# Reading a Binder's Interface: SUF System NifU Family Fe-S Cluster Assembly Protein

The target is a bacterial SUF system NifU family Fe-S cluster assembly protein.

Target sequence: MSRNLNQLYQSTILEHNKNPKNFGILNAPTHIAHGKNPLCGDTYTLYLQLDDTDCIVDASFHGDGCAISKSSASLMMDRIIGLNVQDVLSLCESFLKLVTSDASVDREFLGKLKIFEGVKAYPVRVKCATLIWHAAQTALLRSGETVSTENS

Starting binder, the first incumbent: GKLSRKELLREFGEAYVEALREVIENAEDEEERRLLKEELRLTEENVPNNPKALEFAAEAYAIDGLDEIFEKYASEETRRRMEELIKRILQ

The predicted pose of the binder on its target:
Amino acid sequence: MSRNLNQLYQSTILEHNKNPKNFGILNAPTHIAHGKNPLCGDTYTLYLQLDDTDCIVDASFHGDGCAISKSSASLMMDRIIGLNVQDVLSLCESFLKLVTSDASVDREFLGKLKIFEGVKAYPVRVKCATLIWHAAQTALLRSGETVSTENS
Amino acid sequence: GKLSRKELLREFGEAYVEALREVIENAEDEEERRLLKEELRLTEENVPNNPKALEFAAEAYAIDGLDEIFEKYASEETRRRMEELIKRILQ
Repeated sequence: MSRNLNQLYQSTILEHNKNPKNFGILNAPTHIAHGKNPLCGDTYTLYLQLDDTDCIVDASFHGDGCAISKSSASLMMDRIIGLNVQDVLSLCESFLKLVTSDASVDREFLGKLKIFEGVKAYPVRVKCATLIWHAAQTALLRSGETVSTENS
Repeated sequence: GKLSRKELLREFGEAYVEALREVIENAEDEEERRLLKEELRLTEENVPNNPKALEFAAEAYAIDGLDEIFEKYASEETRRRMEELIKRILQ
């Protein structure tokens, strides 16, 4: 069981790092946020297009980062398109709980994202995995701002 | 070679502990130092008890290389040992 999940983690990380989903600049986004992680050197911009009902109809990200941060962002793209803002914020909370604690999380809701649960043993890697999720919260709550995984 | 995978992971964890100590000693940012001290404590616990966490770390570094903070503040000897052990773990 755990060996199979570790192998899936490796292959999924490599695939999404090589071929990230929705990597690029989105024309005329409704919401935008910038994220930085000085410990890993990650820097990304998240672009969101919301419709009049507060549903994510398109999303993209662009920048540079480590394999963990890029794959986390790529997987987030697959999960948030089609969700309303409330569901995106709930997903962010569930993902952050998954990688920062041993608390119970809805693993069906997380889907493939559960492959990141091992990062919680490494607080520096938590910053890599969570950067884009913090950017999503910032984009939805304070569009145009920069979020840093350091306290700033 | 002569070391089992479990023993290689333990030696990698020990090298990682040494690298974290070197970086912490030289880190300029207080919040960065705090996070590194937390990771050091967890890594020290993982060395005897959690080879999967050590394997995860070794695999991440094999993909991305060592973080810039290790390139900047860890000794060349410590970085080379980590890289050698990572290579052996992934053979």

Every structure and every outcome below is computed by a structure prediction model, and none has been checked at the bench.

## 1. Lys52 and Ala57

Take two mutations on the binder's third helix: phenylalanine in place of Lys52 and serine in place of Ala57. What did the old residues touch? We can't say, because the model finds no trustworthy placement for the starting binder. True or false: this pair makes the binder a weaker binder of the target.

Prediction: True, it becomes weaker, and the incumbent stays. The variant has no reliable pose either, so the contacts can't tell us why.

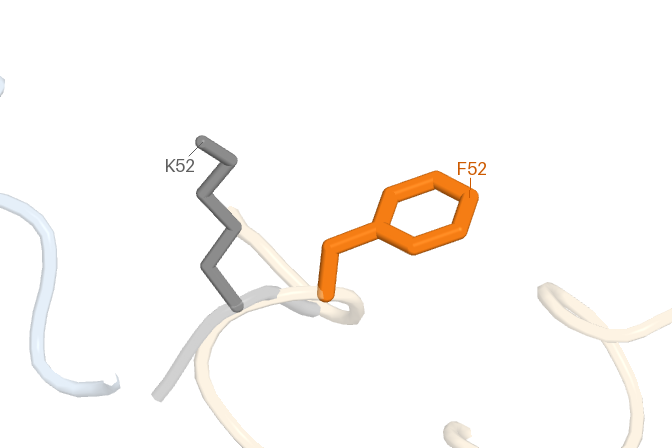
Phenylalanine in place of Lys52, with the old side chain gray, the new one orange and the old binder laid onto the new pose; no target residue is close enough to be drawn. These views use one predicted model apiece and draw its polar contacts as dashes; only those that persist from model to model count as bonds in the text.

## 2. Glu38 and Asp67

Now put phenylalanine in place of Glu38, on helix 2, and methionine in place of Asp67, in a loop. Both old residues are acidic, and their contacts are still unknown. So if I introduce this pair, does binding go down?

Prediction: Yes, it drops, and the incumbent is kept. Two charges give way to two greasy side chains, but with no dependable pose the cause stays open.

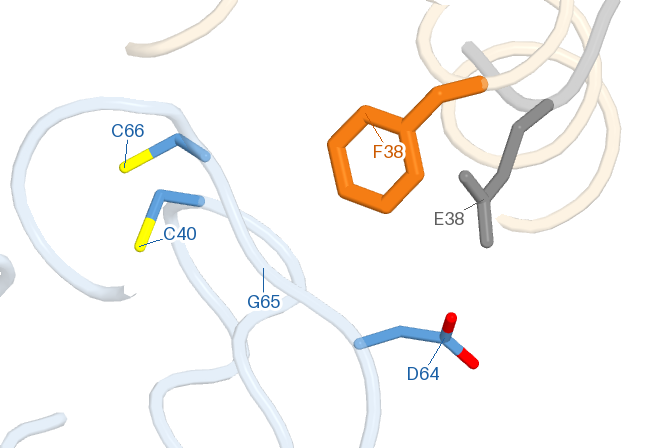
Phenylalanine in place of Glu38, the old binder laid onto the new pose, with the target's Cys40, Asp64, Gly65 and Cys66.

## 3. Asp29 and Glu31

Next come glutamate in place of Asp29, in a loop, and phenylalanine in place of Glu31, at helix 2. The old contacts remain unresolved. I only have budget for variants that improve binding. Does this one qualify?

Prediction: It doesn't; binding is about flat, and the incumbent stays. Phe31 now lies against the target's Pro38 and Glu150, while Glu29 holds nothing steadily. One greasy contact at the edge is perhaps too little to matter.

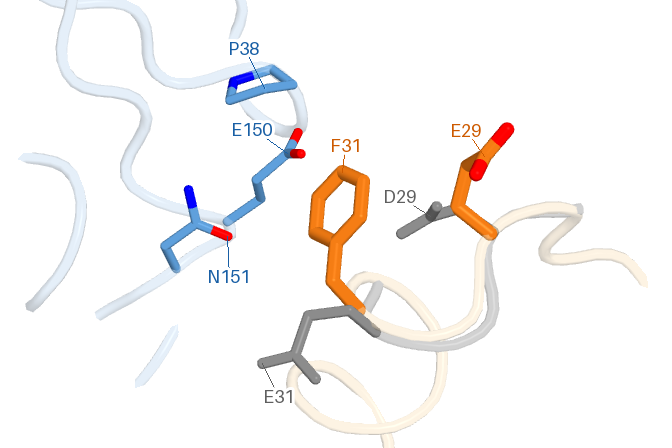
Phenylalanine in place of Glu31 and glutamate in place of Asp29, with the target's Pro38, Glu150 and Asn151.

## 4. Glu39 and Glu55

Try tyrosine in place of Glu39, on helix 2, and aspartate in place of Glu55, on helix 3. The second keeps its charge; the first trades charge for an aromatic ring. What the old pair touched is not known. True or false: the binder becomes a weaker one.

Prediction: True, it weakens, and the incumbent stands. No convincing pose emerges, so neither mutation can be singled out.

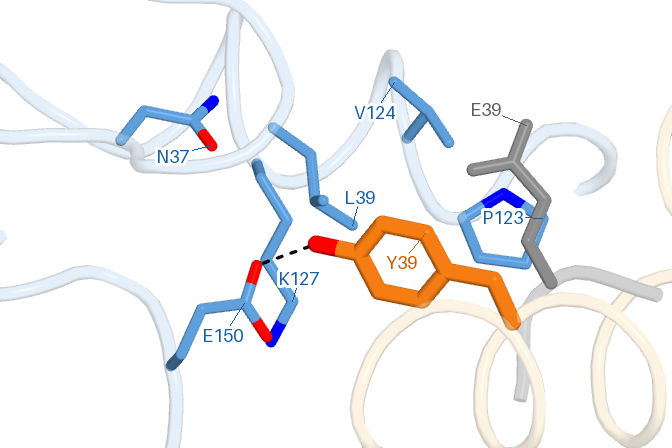
Tyrosine in place of Glu39, the old binder laid onto the new pose, with the target's Asn37, Leu39, Pro123, Val124, Lys127 and Glu150.

## 5. Ile63 and Ile69

Here are two gentle trims: valine in place of Ile63, on helix 3, and valine in place of Ile69, on helix 4. Each stays greasy and loses one carbon. The old contacts are again undefined. So if I introduce both, does binding go down?

Prediction: No, it holds about steady, and the incumbent remains. Val63 rests on the target's Leu14, and Val69 only grazes Leu39. The chemistry has hardly changed, which probably explains the small effect.

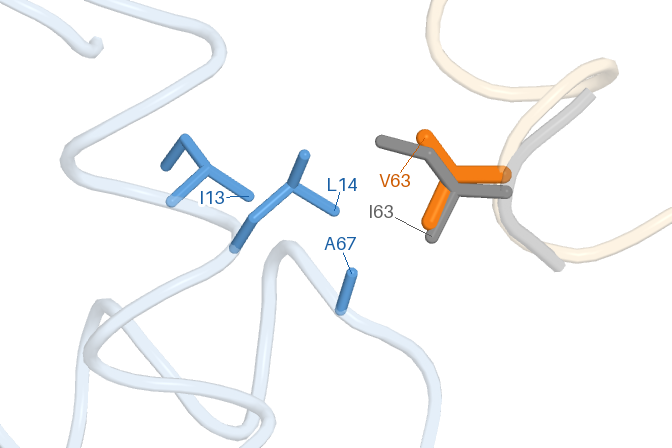
Valine in place of Ile63, with the target's Ile13, Leu14 and Ala67.

## 6. Glu32

A single mutation this time: isoleucine in place of Glu32, on helix 2. A charged side chain becomes a greasy one, and we still don't know what the glutamate met. With budget only for improvements, do we buy it?

Prediction: We don't; binding is about flat, and the incumbent is unchanged. The pose stays unreliable, so there are no contacts to interpret.

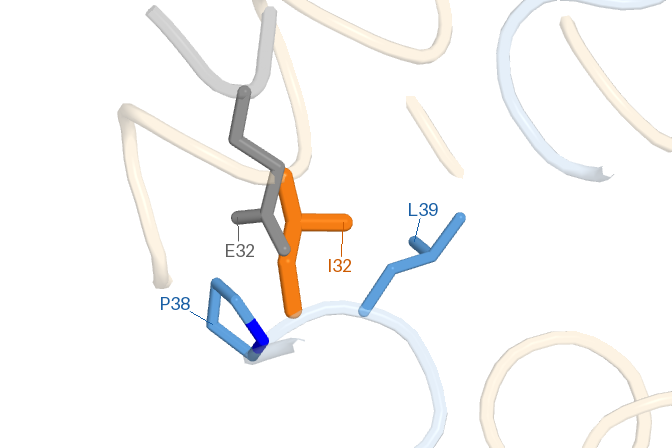
Isoleucine in place of Glu32, with the target's Pro38 and Leu39.

## 7. Glu38 and Ala57 again

Return to two familiar positions with new residues: tyrosine in place of Glu38 and glycine in place of Ala57. The incumbent's contacts here are still unknown. True or false: this makes a weaker binder.

Prediction: False, it becomes a far stronger one. This variant is the new incumbent, carrying Tyr38 and Gly57. Tyr38 sits against the target's Pro123, and the backbone of Gly57 hydrogen-bonds to Tyr122. An aromatic ring suits proline, and glycine leaves room near Tyr122, but the trial can't divide the credit.

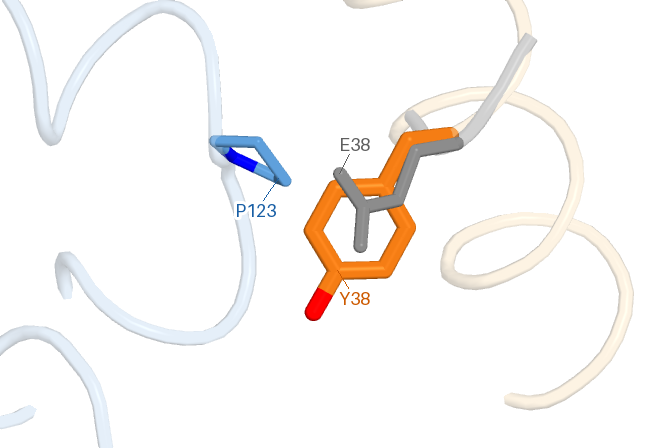
Tyrosine in place of Glu38, with the target's Pro123.

## 8. Glu32 and Glu39

With a pose to read, consider valine in place of both Glu32 and Glu39, on helix 2. Glu32 lies along the target's Leu39. The binder's Glu39 nestles against Tyr122, Pro123 and Val124, and its side chain hydrogen-bonds to the backbone of Val124. So if I introduce the two valines, does binding go down?

Prediction: Yes, it drops a long way, and the incumbent stays. The reliable pose is gone. Valine can't make a side-chain hydrogen bond, so losing the one from Glu39 is a likely factor, though the two mutations came together.

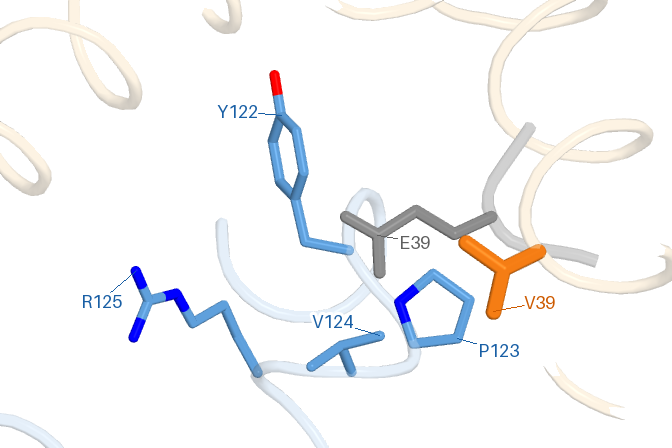
Valine in place of Glu39, the variant laid onto the earlier design's pose, with the target's Tyr122, Pro123, Val124 and Arg125.

## 9. Glu32 and Asp67

Now combine isoleucine in place of Glu32 with serine in place of Asp67. Glu32 touches the target's Leu39, and Asp67 forms a salt bridge with the target's Arg125. My budget covers improvements only. Does this pair qualify?

Prediction: It qualifies; binding goes up, and Ile32 and Ser67 join the incumbent. Ile32 still meets Leu39, now greasy against greasy, a plausible source of the gain. Ser67 merely brushes Val124, and the binder's Glu31 loses a hydrogen bond to the backbone of Asn151. Those losses don't explain a gain, and the pair isn't separated.

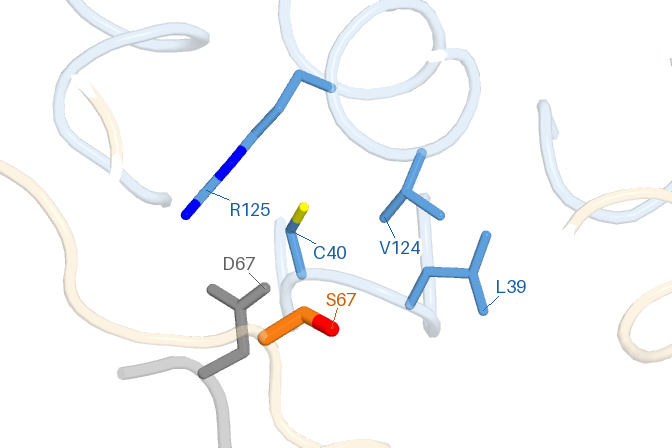
Serine in place of Asp67, with the target's Leu39, Cys40, Val124 and Arg125.

## 10. Tyr38

What if we undo one earlier step, with glutamate in place of Tyr38? The tyrosine rests on the target's Pro123. True or false: the binder becomes weaker.

Prediction: False; its binding barely shifts, and the incumbent keeps Tyr38. Glu38 also lies against Pro123, so the contact may need only a side chain of reasonable length, not a ring.

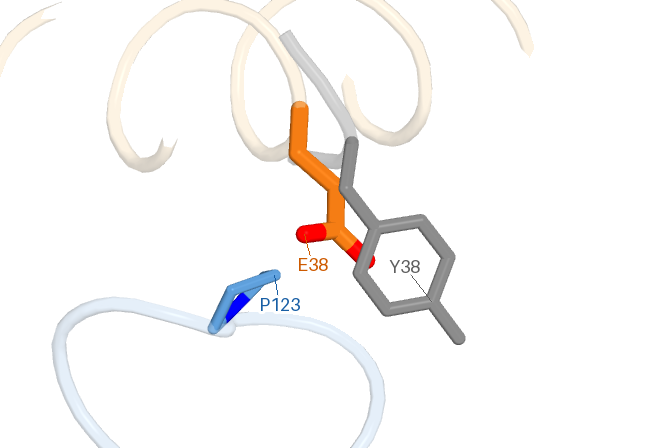
Glutamate in place of Tyr38, with the target's Pro123.

## 11. Ala60

Consider valine in place of Ala60, on helix 3. The alanine just grazes the target's Ile68 and Arg125. So if I introduce this mutation, does binding go down?

Prediction: No, it goes up, and Val60 enters the incumbent. Val60 now packs against Ile68, as a larger greasy side chain can. Nearby contacts reshuffle: Phe56 gains Gln10 and Ile13 but gives up Tyr9, Glu59 gains Leu8, Ile63 leaves Gln10, and Asp64 loses a hydrogen bond to the backbone of Ile68.

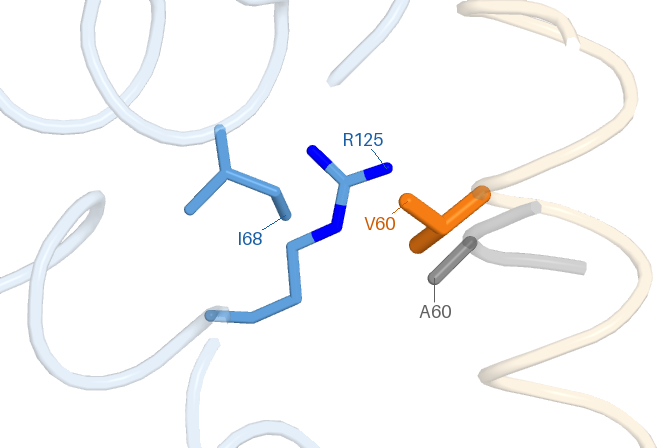
Valine in place of Ala60, with the target's Ile68 and Arg125.

## 12. Glu39 and Ala62

Suppose we put isoleucine in place of Glu39 and tyrosine in place of Ala62, on helix 3. Glu39 still packs on the target's Tyr122, Pro123 and Val124 and hydrogen-bonds to the backbone of Val124; Ala62 has no steady contact. Is this one worth the improvement budget?

Prediction: It isn't; binding falls sharply, and the incumbent stays. The dependable pose disappears. Isoleucine can't replace the side-chain hydrogen bond, though the bulky Tyr62 may share the blame.

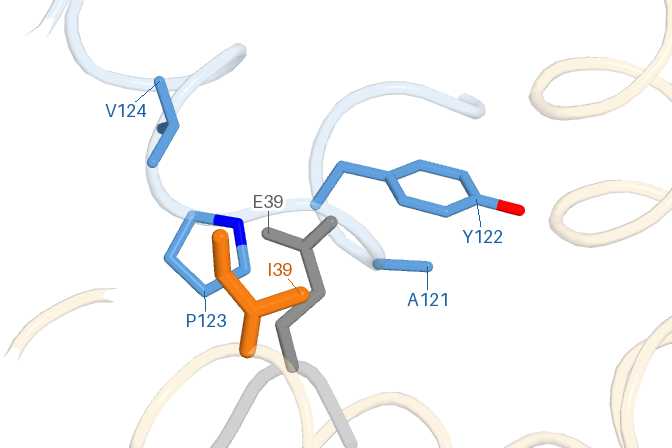
Isoleucine in place of Glu39, with the target's Ala121, Tyr122, Pro123 and Val124.

## 13. Ala53 and Gly57

Two small residues on helix 3 grow: valine in place of Ala53 and tryptophan in place of Gly57. The backbone of Ala53 hydrogen-bonds to the target's Tyr122, which Gly57 lightly touches. True or false: this weakens the binder.

Prediction: True, it becomes much weaker, and the incumbent holds. No reliable pose survives. Added bulk beside Tyr122 probably crowds the helix away, but which residue does more harm is unresolved.

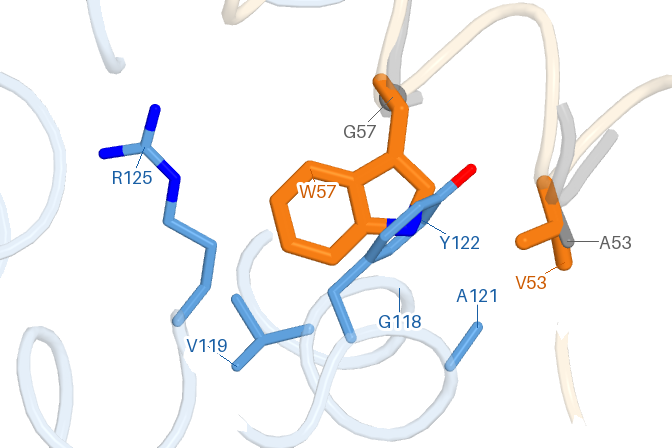
Tryptophan in place of Gly57 and valine in place of Ala53, the variant laid onto the earlier design's pose, with the target's Gly118, Val119, Ala121, Tyr122 and Arg125.

## 14. Leu35 and Glu55

Next, lysine in place of Leu35, on helix 2, and tyrosine in place of Glu55, on helix 3. Leu35 packs on the target's Pro123, Val124 and Lys127; Glu55 scarcely meets Tyr9. So if I introduce these, does binding go down?

Prediction: Yes, by a wide margin, and the incumbent is retained. The pose is no longer trustworthy. Lysine puts a positive charge on a greasy patch that also holds the target's Lys127, a likely problem, though Tyr55 came along too.

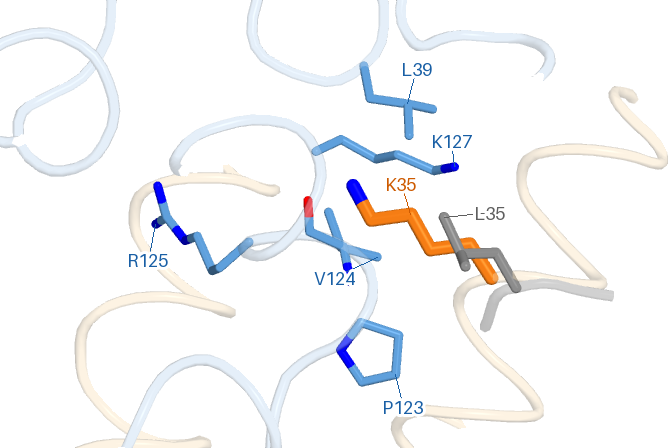
Lysine in place of Leu35, the variant laid onto the earlier design's pose, with the target's Leu39, Pro123, Val124, Arg125 and Lys127.

## 15. Leu42

Finally, a light trim on helix 2: valine in place of Leu42, which packs on the target's Ala121 and Pro123. Does it qualify for a budget reserved for better binding?

Prediction: It doesn't; binding goes down, and the incumbent stays. Val42 keeps Ala121 but loses Pro123, as a shorter side chain might. Glu59 also loses its contacts with Tyr9 and Gln10, for reasons the contacts don't show.

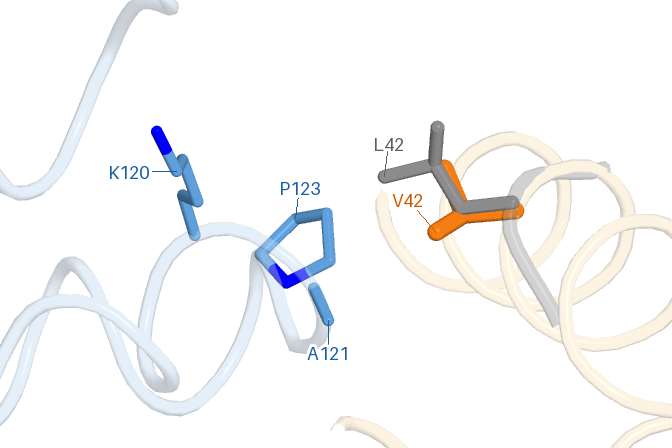
Valine in place of Leu42, with the target's Lys120, Ala121 and Pro123.

## The design that remains

The overall best is the incumbent from the Ala60 trial, with Ile32, Tyr38, Gly57, Val60 and Ser67. It is predicted to bind far better than the start, through an interface the model now places with confidence.

Final binder: GKLSRKELLREFGEAYVEALREVIENAEDEEIRRLLKYELRLTEENVPNNPKALEFGAEVYAIDGLSEIFEKYASEETRRRMEELIKRILQ

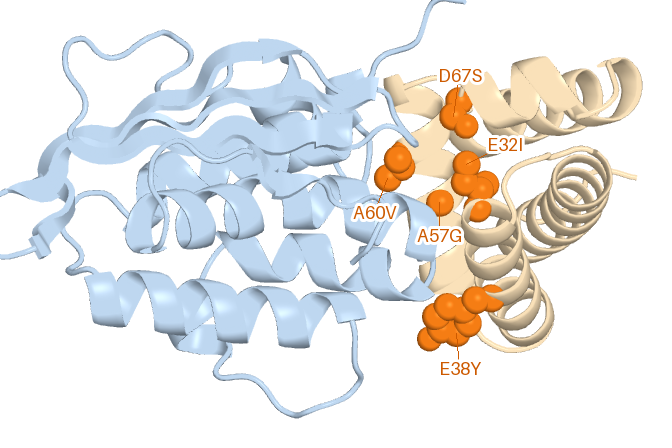
The whole final complex, with the target pale blue, the binder pale orange and the side chains that differ from the start shown as orange spheres.

## What this target wants from a binder

The predictions favor a helix 2 that is greasy where it meets the target's 121 to 127 stretch. Leu42 should keep its full length, since trimming it alone costs binding. Leu35 looks important too, though its test included a second mutation.

Amid that grease, keep Glu39. Tyrosine, valine and isoleucine all did worse there, always with a partner mutation, and its hydrogen bond to the backbone of Val124 is a sensible reason to retain it.

Position 38 is more forgiving: tyrosine and glutamate score alike against Pro123. At position 32, isoleucine suits Leu39, but it helped only alongside Ser67 and did nothing alone on the start.

On helix 3, the predictions favor small residues at 53 and 57, close to Tyr122, and avoiding bulk there. Valine at 60 is the clearest single gain, filling space against Ile68. Around it, Phe56 and Ile63 offer greasy contacts, Glu59 hydrogen-bonds to the backbone of Tyr9 and Gln10, and Asp64 pairs with Arg125. Phe56, Glu59 and Asp64 were never mutated, so their value is inferred from contacts alone.